Interviewer: How does a nanobody grip a site where oily side chains lie among charged and polar ones? The target is a PilZ domain-containing protein from Alkalimarinus.

Target sequence: MPLAAEKRKHPRIKVSFDVEVRHPLNGVAHYQTRDMSDTGMFVISKASEIVAQEGEIVRVLIETASFVEPMTVDMRVVRHTSDGKALSFI

Starting nanobody: DVQLVESGGGVVQPGGSLRLSCVASGYSGRFLEMGWYRQAPGKEREKVAHIFLASLTSYADSAKGRFTISRDESKNTVYLQMNSLRPEDTAAYYCRAYDGERDRIYWGQGTLVTVSS

Designer: It has to cover nonpolar surface without leaving buried polar groups unpartnered. Every structure and binding effect here is computed from a model's assessment of the interface, not measured. Numbering is sequential along each chain, and changes are always in the binder.

Interviewer: What happens with R30S and L53A?

Designer: Predicted affinity decreases. In the starting design, R30 touches target I13 and forms a salt bridge with D38, while L53 lies against target M36, S37 and F89. The mutant has no reliable pose; shorter side chains may not reach those partners.

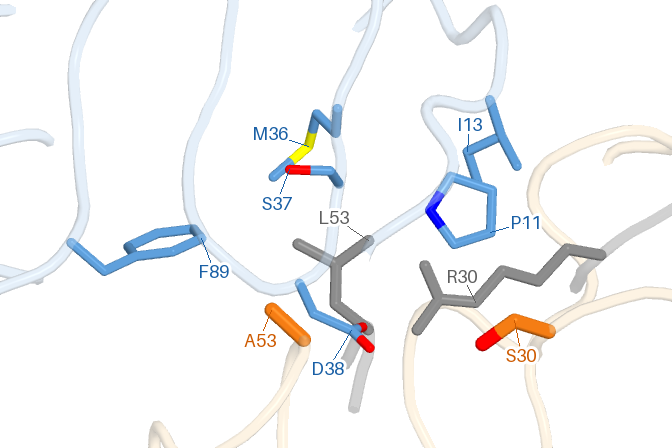
Binder changes R30S and L53A, old side chains gray and new ones orange, with target I13, M36 and D38 in blue. Dashes in these pictures mark polar contacts in a single prediction; a bond that most other predictions lack is treated as absent in the text.

Interviewer: And A54G with L56P?

Designer: Predicted affinity holds steady, so the start remains the running best. Proline keeps leucine's contacts with target M71 and F89 and adds V73, while position 54 loses its backbone hydrogen bond to target D38. Gains and losses, here and elsewhere, may cancel.

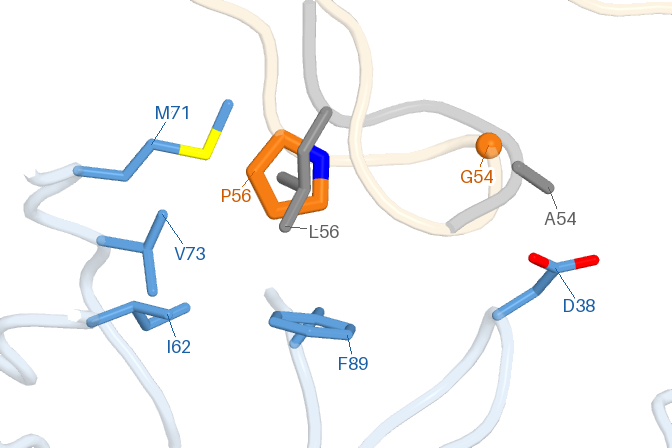
A54G and L56P beside target D38, M71, V73 and F89.

Interviewer: How about L56F and D103E?

Designer: Again predicted affinity is about the same, and neither is kept. Phenylalanine also adds target V73, but binder L53 loses target M36. Neither acid at position 103 makes a lasting contact.

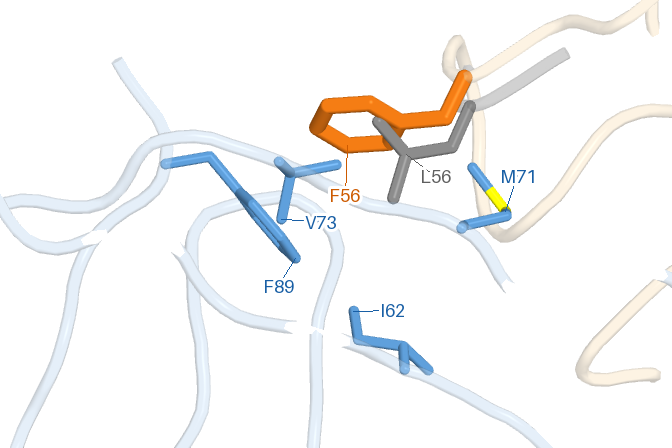
L56F beside target M71, V73 and F89.

Interviewer: What do F52S and R96L do?

Designer: They decrease predicted affinity sharply, leaving no dependable pose. In the running best, F52 rests on target F17, M36 and M71, and R96 hydrogen-bonds to the backbone of target S66. Serine offers little nonpolar surface and leucine's side chain cannot donate that bond, so either could be responsible.

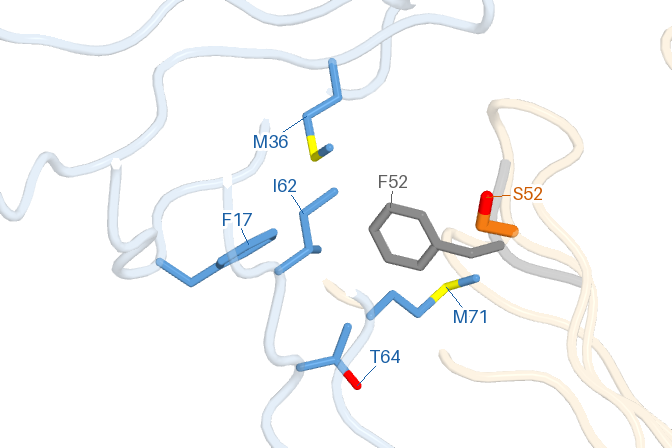
F52S with target F17, M36 and M71.

Interviewer: What about R30D, L56P and Y98V?

Designer: Predicted affinity decreases greatly, and the mutant cannot be placed reliably. Aspartate may repel target D38, arginine's former partner, and valine may miss tyrosine's contact with target S66. Proline, tolerated earlier, is a less likely cause.

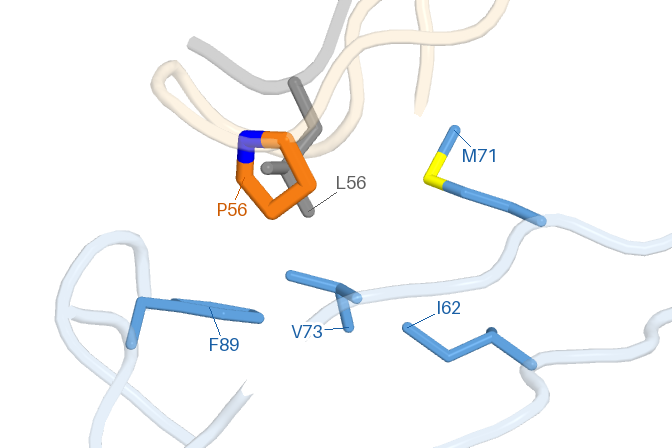
L56P near target M71, V73 and F89.

Interviewer: And A54G with S55G?

Designer: Predicted affinity increases, making this the running best. G54 retains the backbone hydrogen bond to target D38, and position 55 has no steady contact either way. Binder L32 gains target F67 and binder L53 gains target I13, though some other contacts go. Two flexible glycines may let CDR2 settle differently.

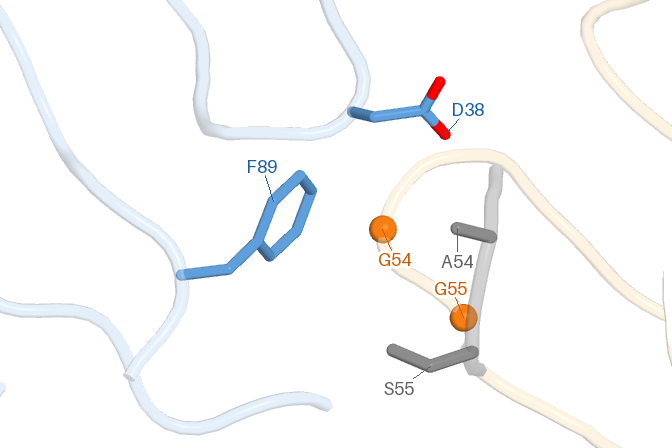
A54G and S55G near target D38 and F89.

Interviewer: How do G54P, E101G and I105V fare?

Designer: There is a large decrease in predicted affinity, with no trustworthy pose. Proline restricts the backbone that bonds to target D38. Glycine removes the E101 side chain, which lies along target I13 and K14, whereas I105 only grazes target S66.

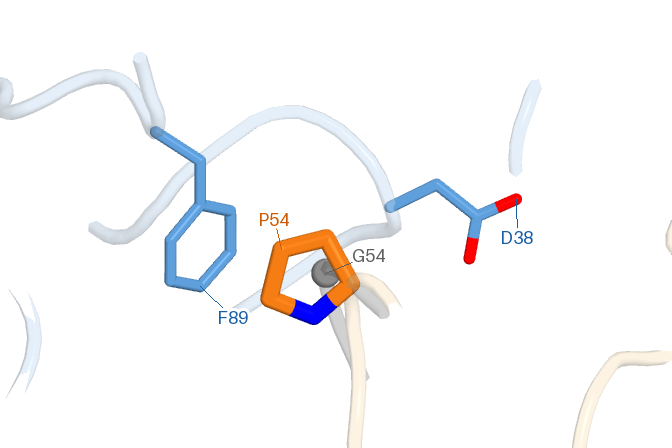
G54P near target D38 and F89.

Interviewer: What about E33L, F52L and Y98L?

Designer: Together they increase predicted affinity and are carried forward. L33 settles against target F67, which glutamate only brushes, plausibly a better match for a nonpolar ring. L52 keeps target M36 and F67 but loses I62, and L98 keeps target S66 and F67. The bond from G54 to target D38 disappears, so it seems dispensable. No single change can take the credit.

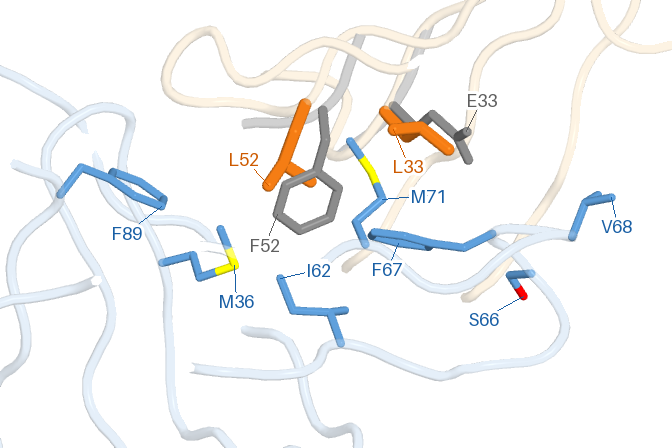
E33L and F52L among target M36, I62, F67 and V68.

Interviewer: And R30V, L32Q and E101D?

Designer: Predicted affinity decreases steeply, and the pose is uncertain. L32 sits among target I13, F17, M36 and F67, where a polar amide would probably be costly to bury. Valine also forfeits the salt bridge, and aspartate shortens the reach toward target K14.

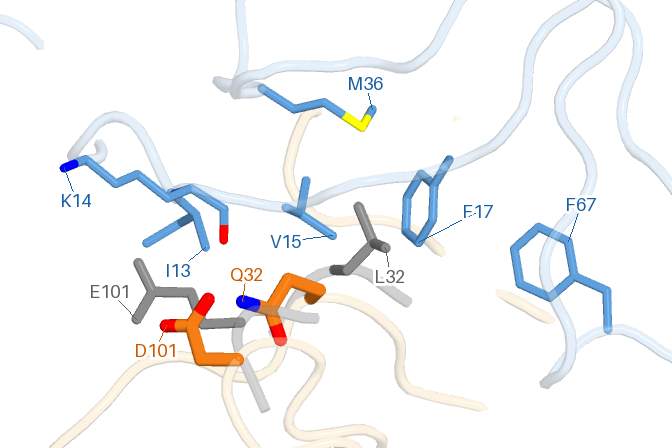
L32Q and E101D with target I13, K14, F17 and F67.

Interviewer: What comes of R30L, L56E and L98Y?

Designer: An increase in predicted affinity, and a new running best. L30 keeps arginine's contact with target P11 without the salt bridge. E56 still lies on target M71 and V73, presumably through its methylene groups, and Y98 keeps the same partners. Binder L52 trades target M36 for I62 and F89. These contacts don't clearly explain the gain.

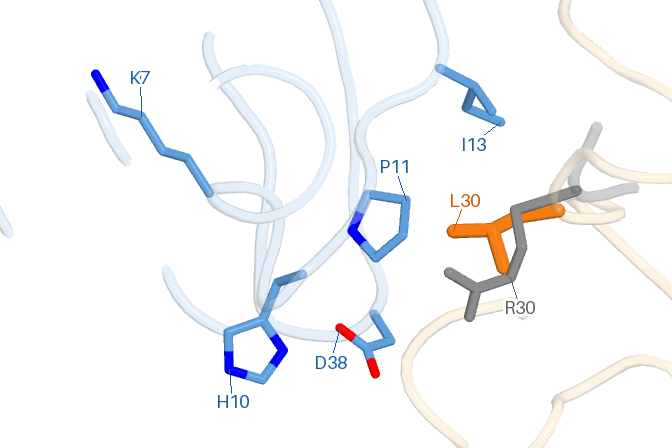
R30L near target P11, I13 and D38.

Interviewer: How about L52M with Y98N?

Designer: Predicted affinity decreases markedly. Methionine touches the same target residues as leucine. Asparagine hydrogen-bonds to target S66 but gives up tyrosine's packing against S66 and F67. Uncovering that ring may be the cost, though methionine's flexibility could contribute.

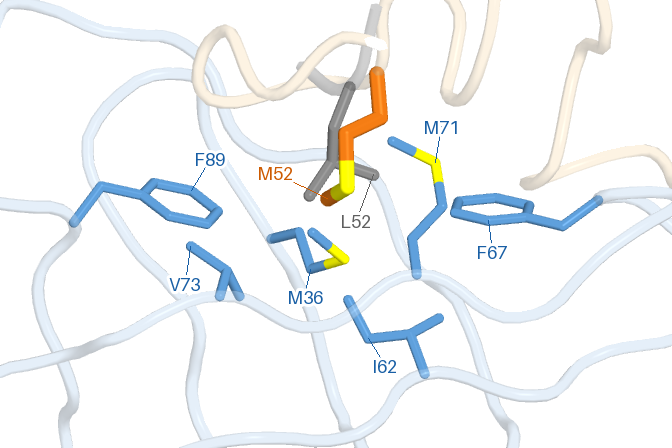
L52M among target I62, F67, M71 and F89.

Interviewer: And L30R, L33Q and G54A?

Designer: This mutant shows a large decrease in predicted affinity and no convincing pose. Arginine and alanine both appear in earlier designs that dock, so suspicion falls on glutamine replacing the leucine against target F67, although that change isn't isolated.

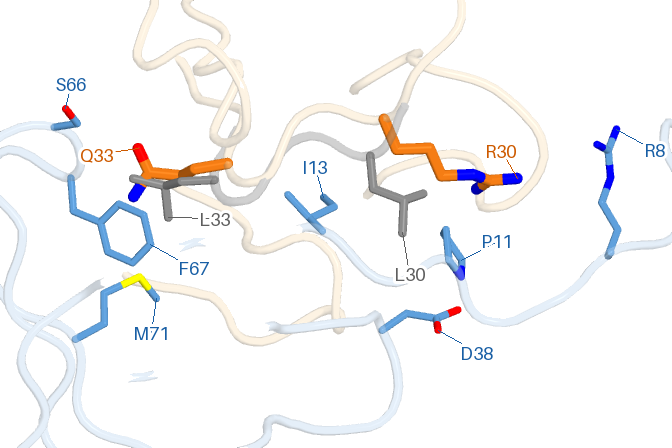
L30R and L33Q with target P11, D38 and F67.

Interviewer: What do E56P and Y98L do?

Designer: Predicted affinity increases, and both join the running best. Position 56 keeps target V73 and exchanges M71 for F89, while L98 still covers target S66 and F67. Proline's nonpolar ring may suit its surroundings better than a carboxylate, but the gain belongs to the pair.

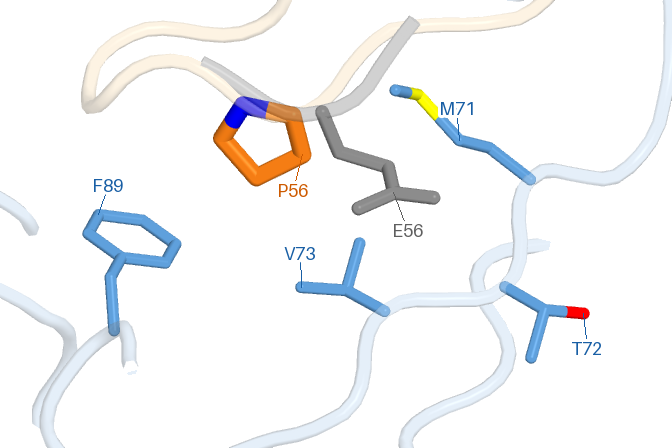
E56P beside target M71, V73 and F89.

Interviewer: What about L32F and G54Q?

Designer: They decrease predicted affinity greatly, with no reliable placement. Phenylalanine may crowd leucine's space among target I13, F17, M36 and F67. Glutamine adds bulk where glycine just skims target D38 and F89.

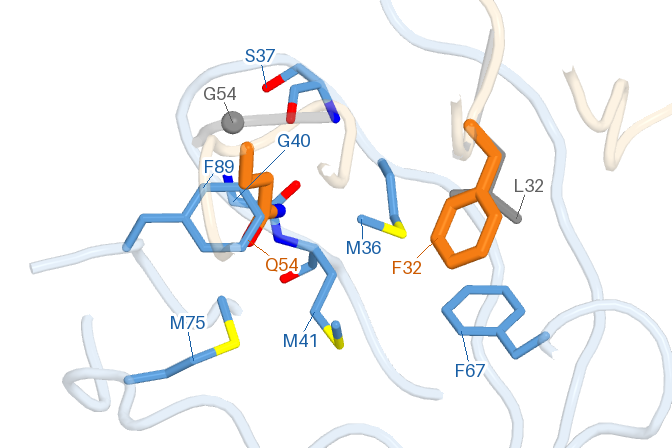
L32F and G54Q with target M36, F67 and F89.

Interviewer: And L53V with L98F?

Designer: Predicted affinity decreases. Valine keeps target I13, S37 and D38 but loses M36, while phenylalanine keeps the partners of L98. Leucine's extra reach at 53 may therefore matter.

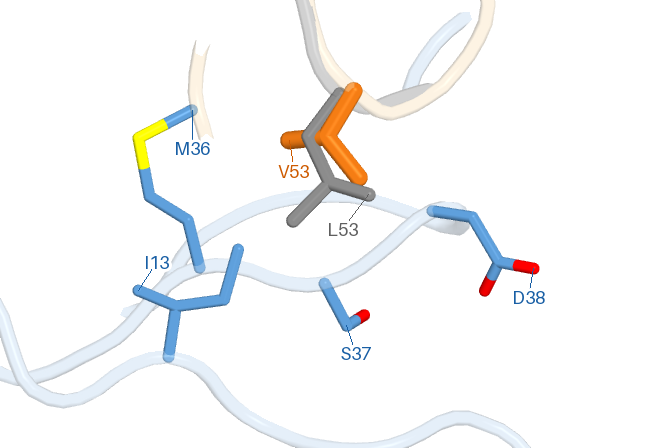
L53V beside target I13, M36, S37 and D38.

Interviewer: How do L30I, L53Q and E101Q fare?

Designer: The decrease in predicted affinity is large. Position 30 shifts from target P11 to I13. Q53 gains a hydrogen bond to target D38 but loses I13 and M36, and Q101 loses target K14, including the backbone bond. The new polar contact apparently cannot repay those losses.

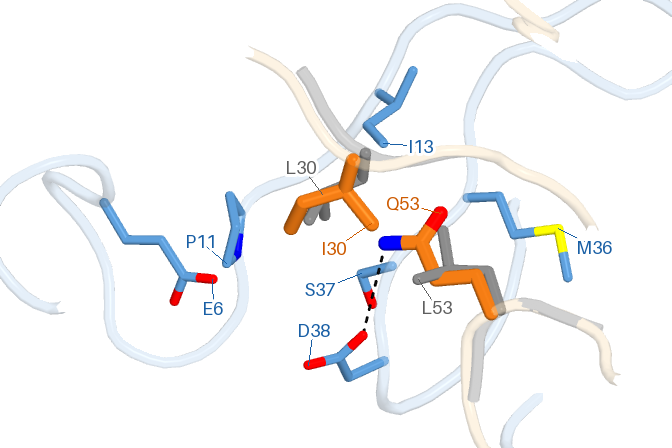
L30I and L53Q with target P11, I13, M36 and D38.

Interviewer: What about L52M, L53Q and P56G?

Designer: Predicted affinity decreases sharply, and no pose is dependable. In the running best, both leucines touch target M36, and P56 meets target V73 and F89. A more polar, more flexible CDR2 probably covers that surface poorly.

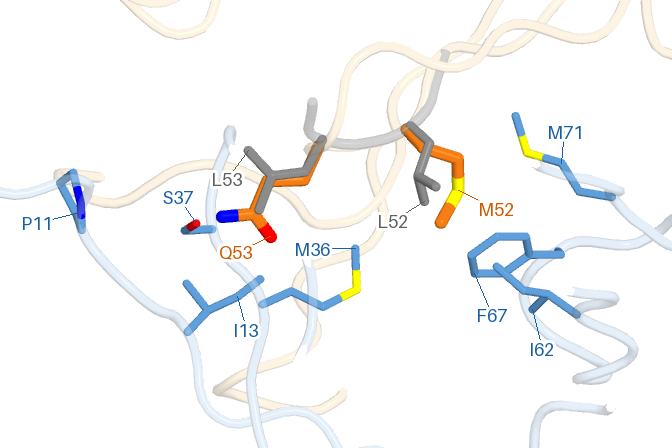
L52M and L53Q with target I13, M36, F67 and M71.

Interviewer: Which design is best overall?

Designer: The one carrying R30L, E33L, F52L, A54G, S55G, L56P and Y98L. Its predicted affinity is far above the start's, and its interface is modelled with confidence.

Final sequence: DVQLVESGGGVVQPGGSLRLSCVASGYSGLFLLMGWYRQAPGKEREKVAHILLGGPTSYADSAKGRFTISRDESKNTVYLQMNSLRPEDTAAYYCRALDGERDRIYWGQGTLVTVSS

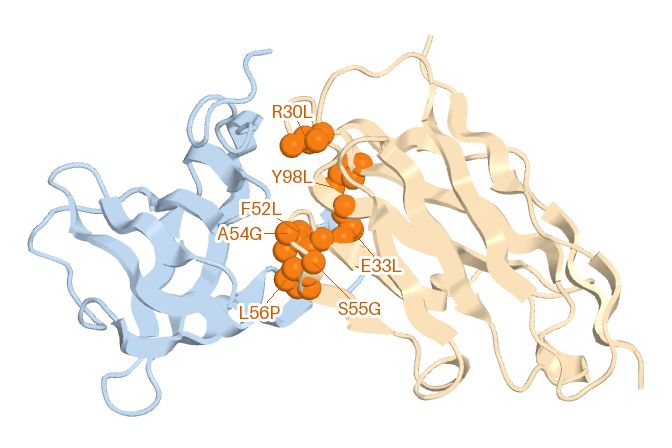
The final complex, target pale blue and binder pale orange, with side chains that differ from the start as orange spheres.

Interviewer: So what does this target want from a binder?

Designer: The predictions favor medium-sized nonpolar side chains. Binder leucines 32, 33, 52 and 98 surround target F67, L53 spans target I13 and M36, and L30 touches target P11. Glycines suit binder positions 54 and 55. Position 56 is tolerant, with proline meeting target V73 and F89 in the best design.

Around that core, binder R96 and D103 hydrogen-bond to target S66, binder E101 bonds to the backbone of target K14, and binder K47 pairs with target E69. A salt bridge to target D38 appears optional.

Since the changes come in groups, the warnings are inferences. The predictions favor keeping small polar or amide side chains out of binder positions 32, 33, 52, 53 and 98, and avoiding a larger ring at 32, shorter side chains at 53 or 101, and proline or glutamine at 54.